# Variants of a minibinder against a DUF2218 protein

The starting design is a 94-residue helical minibinder that rests its first and fourth helices on the target, a DUF2218 domain-containing protein from Gammaproteobacteria. All structures and changes in binding described here are computed, not measured.

Target: MFRSTSHVRTESAARYVNRLCKHWGHKFEVELTPERGFIDFGDSNCELLAHPDHVLMILNSPDEDSLAHMQNVVADHLQRMANSESLEIAWQPAES

Starting design: SEEVERRVIRIQRAGREALRAAREGAGERAWQELRREALAELRKIEASPNLSPRVKELVREAFAVLRGGEGLSPEDRIKRLQKTLMQLVIALIS

Structure prediction before any mutation:
């Protein structure tokens, strides 16, 4: 498993996590609480932790190429959930 | 519709089980069981309405992987299917 994380500054983290998890909950199994989402994409998954001033995203995928593609898809969808707020989303590799 | 995505994830789960079995020495049996399940699920996905052209292309590639692979080990055939299924998930969530 390859892993990456992103800390995305926003004061609306819980709202965006909720929107994203409900959006994908029609297609995938999702765990959702007020401060945490987890999306099961099969061989990949994404955990989202809502903090007052940021969302922490933790993304796992079976290889580097699929991880990179998933990073782009997850970031794009998080930005869509934020609507008019422009998010700065950058991924850092994470060690297990 | 969640049906297509859940079918792909079901095949992915079977693929992880098959890979484990292949590494424990049951590779050909594990491949044949995975192949049978994946073919059945992919036929149902193929019959689904409103698939994008990219999803249709990847479904076609998955059938080719399941029907080919002459000269490859069971483990390598399983890994090729896993790669195509990951691309399929990415296309479905994009």
């Amino acid at each position: 498993m390859f892993r990456s994380t992103s800390h995305v500054r926003t004061e609306s983290a819980a709202r965006y996590v909720n929107r994203l998890c409900k959006h994908w909950g029609h297609k995938f199994e999702v765990e959702l609480t007020p401060e945490r989402g987890f999306i099961d994409f099969g061989d990949s998954n994404c955990e989202l932790l809502a903090h007052p001033d940021h969302v922490l995203m933790i993304l796992n995928s079976p290889d580097e190429d699929s991880l990179a593609h998933m990073q782009n898809v997850v970031a794009d969808h998080l930005q869509r959930m934020a609507n008019s707020e422009s998010l700065e989303i950058a991924w850092q590799p994470a060690e297990s | 519709s969640e049906e297509v995505e859940r079918r792909v994830i079901r095949i992915q789960r079977a693929g992880r089980e098959a890979l484990r079995a292949a590494r424990e020495g049951a590779g050909e049996r594990a491949w044949q069981e995975l192949r049978r399940e994946a073919l059945a699920e992919l036929r149902k996905i193929e019959a689904s309405p409103n698939l994008s052209p990219r999803v249709k292309e990847l479904v076609r590639e998955a059938f080719a992987v399941l029907r080919g692979g002459e000269g490859l080990s069971p483990e390598d055939r399983i890994k090729r299917l896993q790669k195509t299924l990951m691309q399929l998930v990415i296309a479905l969530i994009s």

On binder helix 1, Glu5, Ile9, Gln12 and Arg16 face target Lys27, Phe28 and the loop from Phe41 to Asp43. On helix 4, Met86, Ile90 and Ile93 cover a target surface running from Ser44 and Pro62, past Met70, to Phe28 and Phe41. Each variant is made from the template, the best design so far.

## Ile9His, Gln12Thr and Met86Tyr

Binder Ile9 lies against target Phe28, Phe41 and Gly42, Gln12 against Asp43, and Met86 against Ser44, Pro62, Ser66 and Met70. If these edits are introduced, binding is predicted to weaken sharply. No reliable pose emerges. The rings may crowd the interface, but no single edit can be blamed.

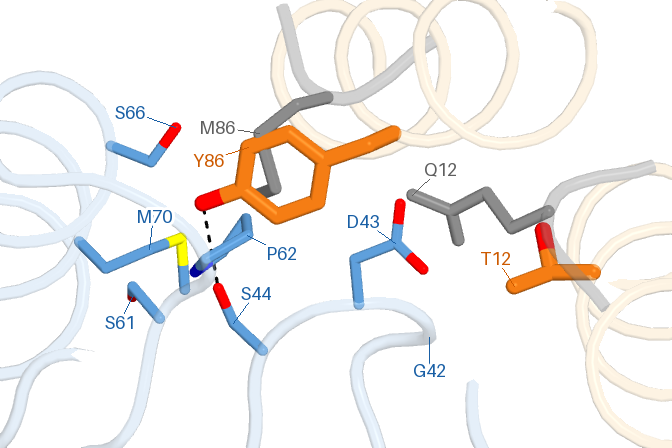
Met86Tyr and Gln12Thr, with old side chains gray, new ones orange, and target residues including Asp43, Pro62 and Met70 blue. Throughout, dashed lines are the polar contacts of just the one model drawn; some don't hold up in repeat predictions, and the text doesn't count them.

## Glu5Asp and Ile93Ala

Binder Glu5 touches target Lys27 and Phe28, while Ile93 sits among Phe28, Phe41, Met70 and Val73. Our model estimates that the pair greatly diminishes binding. Asp5 keeps both neighbors, but Ala93 loses Met70 and Val73. That lost nonpolar packing probably outweighs its new backbone hydrogen bond to target Trp24 and a contact gained between binder Val89 and target Phe41.

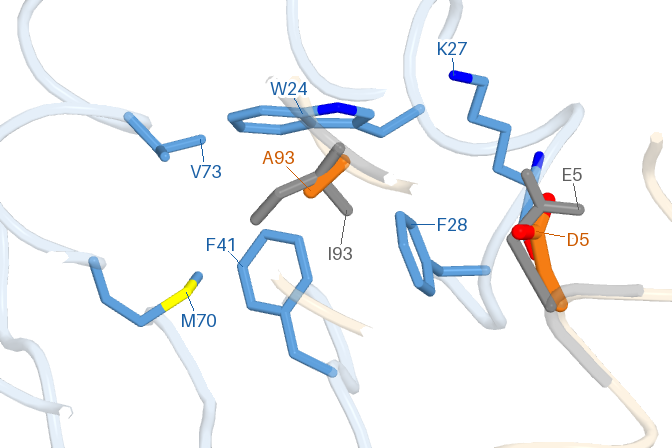
Ile93Ala and Glu5Asp with target Lys27, Phe28, Phe41, Met70 and Val73.

## Glu5Asp and Ile90Tyr

Binder Glu5 borders target Lys27 and Phe28, and Ile90 meets the target helix at Ser66, His69 and Met70. For these edits, the computed verdict is strongly unfavorable. The binder cannot be placed with confidence. Tyrosine may be too bulky against the helix, though Glu5Asp could contribute.

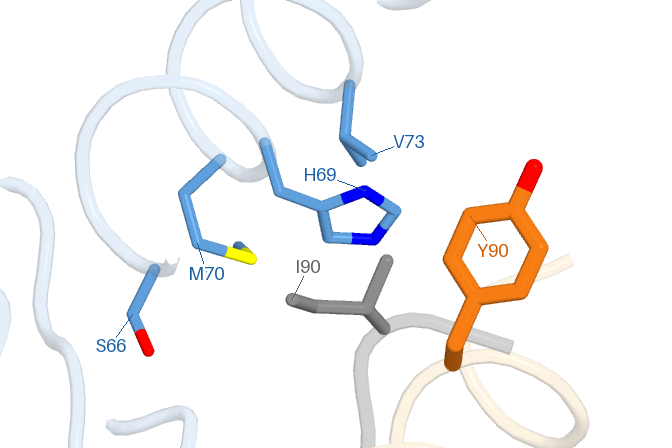
Ile90Tyr with target Ser66, His69, Met70 and Val73.

## Glu2Asp, Glu46Ala and Leu58Val

Glu2, in the binder's opening loop, grazes target His26 and Lys27. Glu46 on helix 2 and Leu58 on helix 3 make no lasting target contact. With these edits, the binder is predicted to grip better, and the variant becomes the template. Asp2 stays peripheral, while binder Gln12 gains contact with target Gly42. The contacts do not reveal which edit helps.

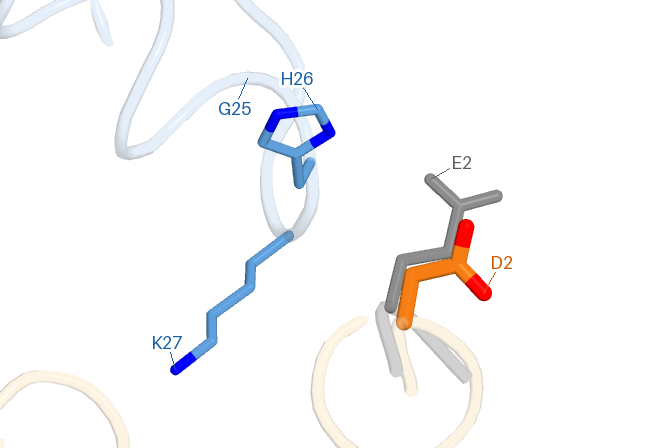
Glu2Asp with target Gly25, His26 and Lys27.

## Gln12Asn

Binder Gln12 now rests on target Gly42 and Asp43. If asparagine is introduced, binding is expected to fall steeply, and no dependable pose remains. Asparagine keeps the amide but is one methylene shorter, which suggests that reaching this loop takes glutamine's length.

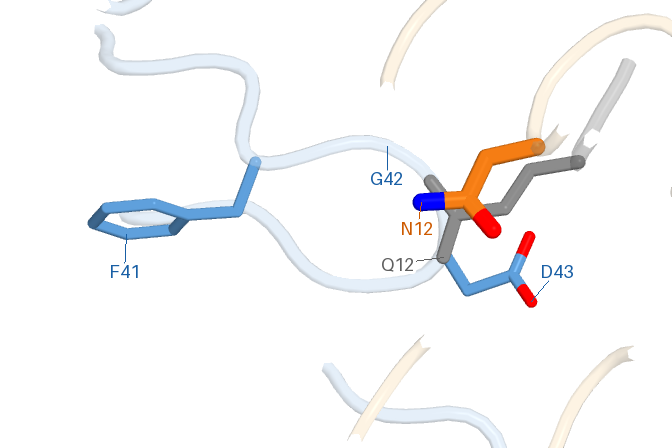
Gln12Asn with target Phe41, Gly42 and Asp43.

## Asp2Ser, Arg16Thr and Met86Tyr

Binder Asp2 skims target His26 and Lys27, Arg16 forms a salt bridge with Asp43, and Met86 fits between Ser44, Pro62, Ser66 and Met70. Our model estimates a large loss of binding, with placement uncertain. Threonine cannot supply the salt bridge and tyrosine may fit poorly, so either could be responsible.

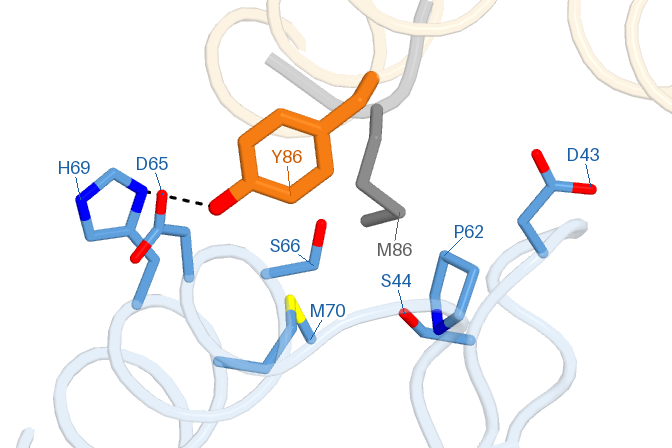
Met86Tyr with target Ser44, Pro62, Ser66 and Met70.

## Ile9Val

Binder Ile9 contacts target Phe28, Phe41 and Gly42, and valine trims it by one carbon. The predicted verdict is favorable, and Val9 enters the template. It keeps Phe28 and Gly42 but gives up Phe41. Binder Arg6 gains a salt bridge with target Glu29, and Gln12 a hydrogen bond to the Asp43 backbone. The smaller branched side chain may let helix 1 settle more snugly.

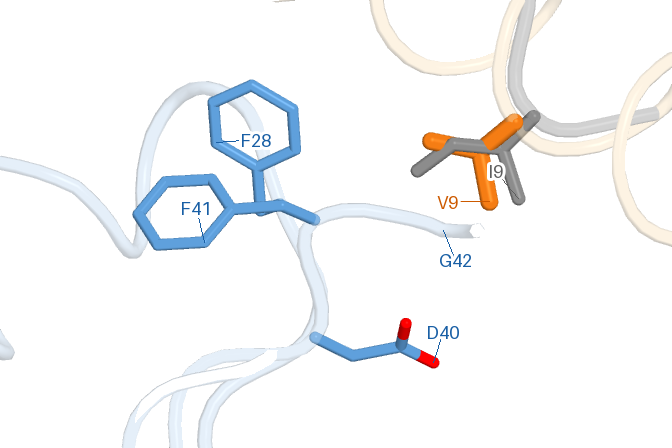
Ile9Val with target Phe28, Phe41 and Gly42.

## Val9Asn

Binder Val9 presents a nonpolar surface to target Phe28 and Gly42. With asparagine, the modelled grip is much worse. Asn9 only brushes Phe41 and Gly42, and binder Gln12 loses its hydrogen bond to target Asp43. A polar amide is probably a poor partner for the Phe28 ring.

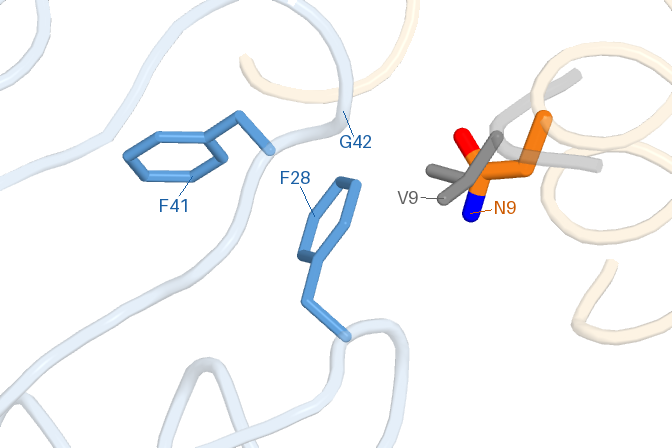
Val9Asn with target Phe28, Phe41 and Gly42.

## Val9Ala

This edit removes both methyl branches of binder Val9, beside target Phe28 and Gly42. If it is introduced, predicted binding drops sharply, and no clear pose is found. Alanine is likely too small to fill the space, making valine the best compromise in size among the nonpolar residues tried.

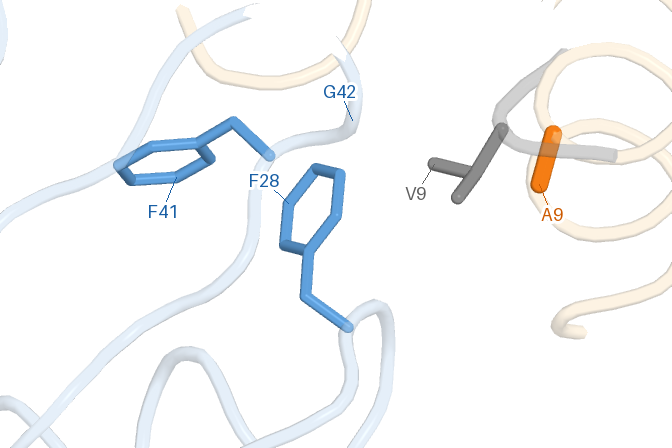
Val9Ala with target Phe28, Phe41 and Gly42.

## Glu5Gln, Val89Glu and Leu92Val

In this template, binder Glu5 lies on target Lys27 and Phe28 and forms a salt bridge with the lysine. On helix 4, Val89 grazes target Phe41 and Leu92 has no stable partner. Our model estimates that the edits severely diminish binding, leaving the pose unresolved. Losing the salt bridge and placing a charge beside Phe41 are both plausible causes.

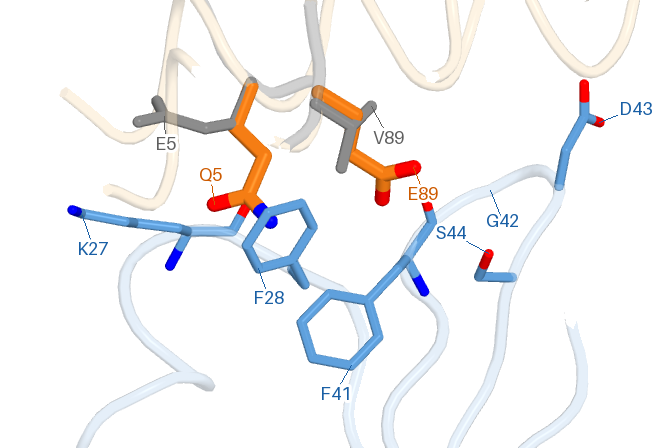
Glu5Gln and Val89Glu, laid onto the template's pose, with target Lys27, Phe28 and Phe41.

## Arg67Gly

Arg67, on binder helix 3, has no persistent target contact. For glycine here, the computed verdict is neutral, and the template stands. Gly67 likewise leaves the target alone, which probably explains the indifference.

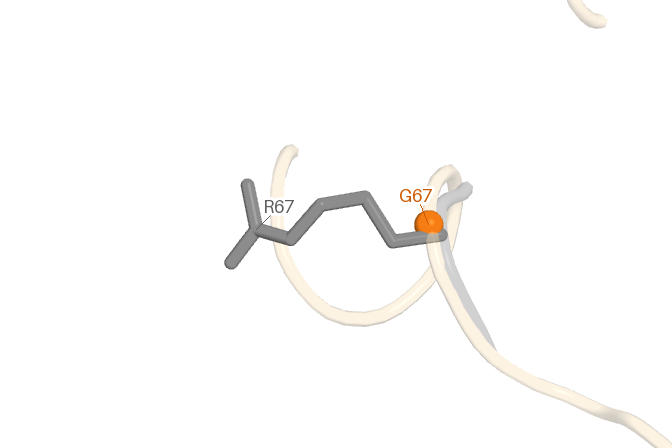
Arg67Gly, with no target residue near enough to draw.

## Arg6Gly

Arg6, on binder helix 1, pairs with target Glu29. With glycine, the binder is predicted to grip about the same, so Arg6 stays. Gly6 makes only a glancing contact with target Lys27. The salt bridge seems dispensable, perhaps because water competes well for its charges.

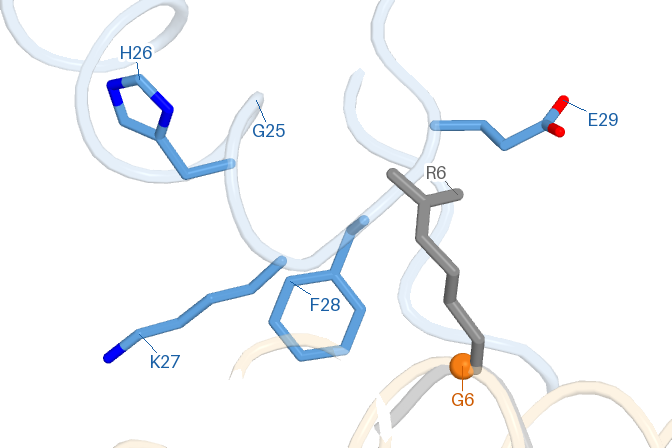
Arg6Gly with target Lys27, Phe28 and Glu29.

## Glu33Ala

Glu33, on binder helix 2, does not steadily engage the target. If alanine is introduced, binding is expected to stay about level, and the edit is not kept. Ala33 gains no contact and presumably suits the helix as well as glutamate does.

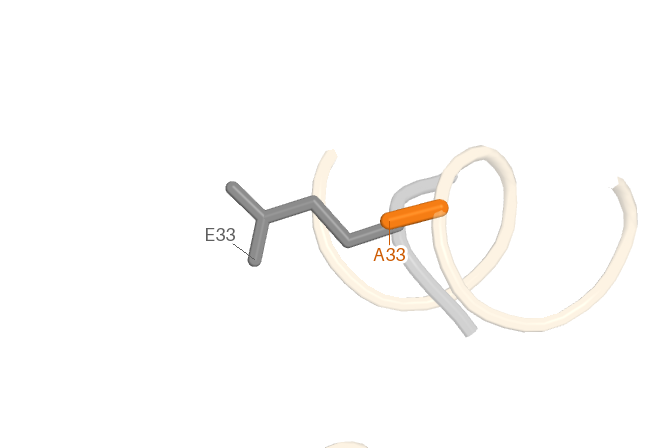
Glu33Ala, with no target residue within drawing range.

## Arg13Glu, Arg16Ala and Ile90Ala

Binder Arg13 just reaches target Asp40, Arg16 bonds to Asp43 and the Gly42 backbone, and Ile90 leans on Ser66, His69 and Met70. Our model estimates far weaker binding and gives no trustworthy pose. Removing positive charge near two aspartates may hurt, as may shrinking Ile90, but the effects cannot be separated.

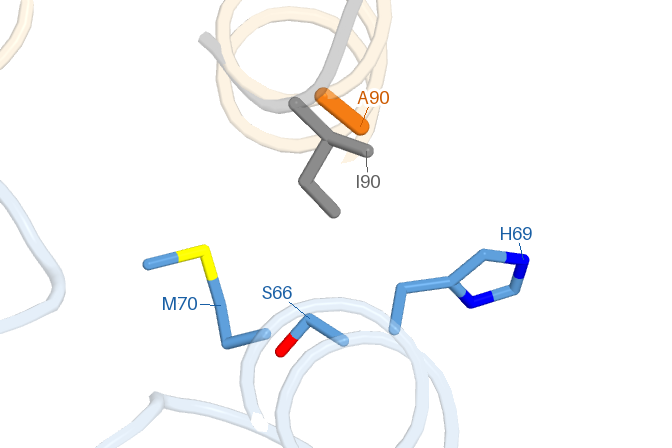
Ile90Ala, laid onto the template's pose, with target Ser66, His69 and Met70.

## Arg13Gly

Here Arg13, on binder helix 1 and in faint contact with target Asp40, changes alone. The predicted verdict is neutral, and the template is unchanged. Gly13 has no regular partner, binder Gln12 loses its hydrogen bond to target Asp43, and binder Asp2 gains contact with target His26. The arginine appears to add little, and that hydrogen bond may not be essential.

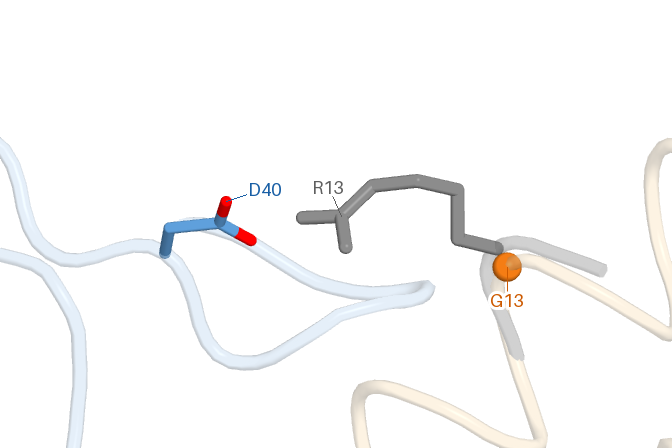
Arg13Gly with target Asp40.

## Gln12Asn and Met86Ser

Binder Gln12 touches target Gly42 and hydrogen-bonds to the Asp43 backbone, while Met86 covers Ser44, Pro62, Ser66 and Met70. With both shortened, the modelled grip is far worse and the pose indeterminate. Gln12Asn alone has a large predicted cost, so the effect of serine is unknown.

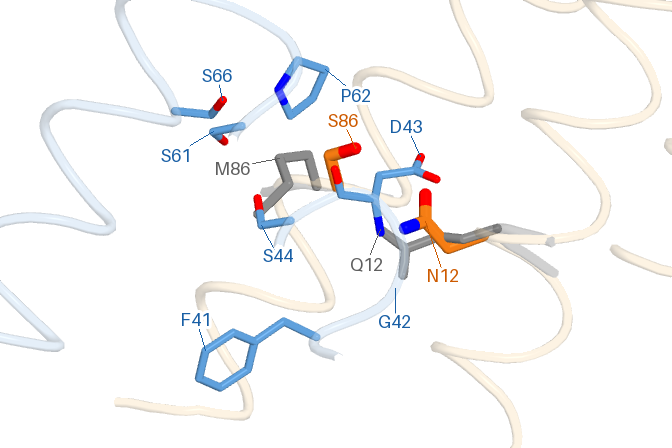
Met86Ser and Gln12Asn, laid onto the template's pose, with target Gly42, Asp43, Pro62 and Ser66.

## Glu3Pro and Met86Leu

Glu3, in the binder's opening loop, has no consistent target contact, while Met86 spans target Ser44, Pro62, Ser66 and Met70. If these edits are introduced, binding is predicted to improve, and both join the template. Pro3 brushes target His26, Leu86 keeps only Pro62 and Ser66, and binder Val89 now meets target Phe28. The more compact leucine may seat helix 4 better, or proline may steady the start of helix 1; neither is tested alone.

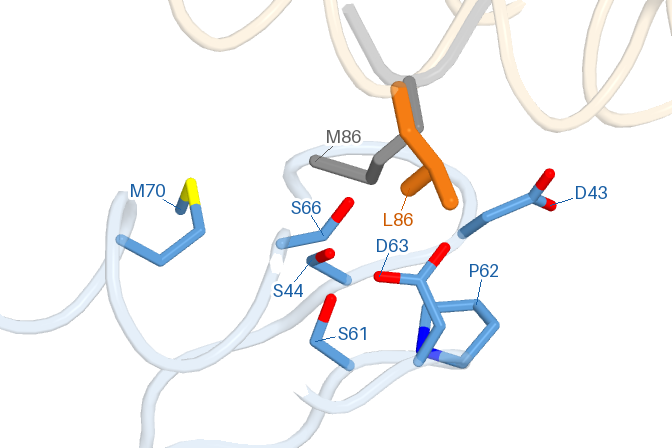
Met86Leu with target Ser44, Pro62, Ser66 and Met70.

## Glu5Arg and Ile90Leu

Binder Glu5 lies along target Lys27 and Phe28, and Ile90 along Ser66, His69 and Met70. Our model estimates that the pair greatly diminishes binding, with no convincing pose. Arginine may repel Lys27, and leucine's different branching may fit the target helix poorly.

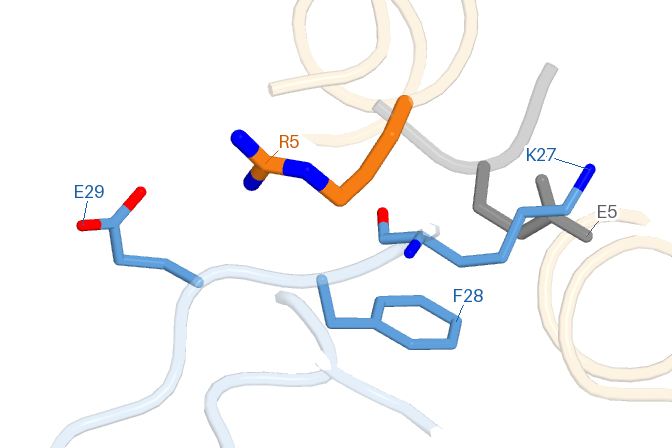
Glu5Arg with target Lys27, Phe28 and Glu29.

## The final design and what the target favors

The best design carries Glu2Asp, Glu3Pro, Ile9Val, Glu46Ala, Leu58Val and Met86Leu. It has a confidently modelled interface and is predicted to bind far better than the start.

Final design: SDPVERRVVRIQRAGREALRAAREGAGERAWQELRREALAELRKIAASPNLSPRVKEVVREAFAVLRGGEGLSPEDRIKRLQKTLLQLVIALIS

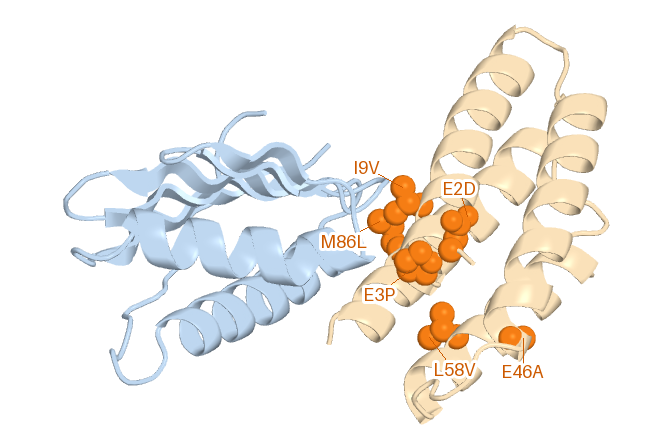
The final complex, with the target pale blue, the binder pale orange and side chains that differ from the start as orange spheres.

On binder helix 1, the predictions favor a small, branched, nonpolar residue at position 9, against target Phe28 and Gly42. Valine outranks isoleucine, while alanine and asparagine fall far behind. Position 12 favors glutamine's reach to target Gly42 and Asp43. Single edits support both preferences. Combined edits also suggest keeping binder Glu5 beside target Lys27 and binder Arg16 opposite target Asp43.

On helix 4, the predictions favor an aliphatic face: Leu86 on target Pro62 and Ser66, Val89 on Phe28, Ile90 on Ser66, His69 and Met70, and Ile93 among Phe28, Phe41, Met70 and Val73. Variants that put tyrosine, a charge or a very small residue on this face, or leucine at position 90, fare poorly, although each also carries other edits.

Binder Arg6, Arg13, Glu33 and Arg67 each tolerate a small replacement. Overall, the predictions favor well-fitted nonpolar side chains on the target's phenylalanines and neighboring helix, flanked by long polar ones that reach its Lys27 and Asp43.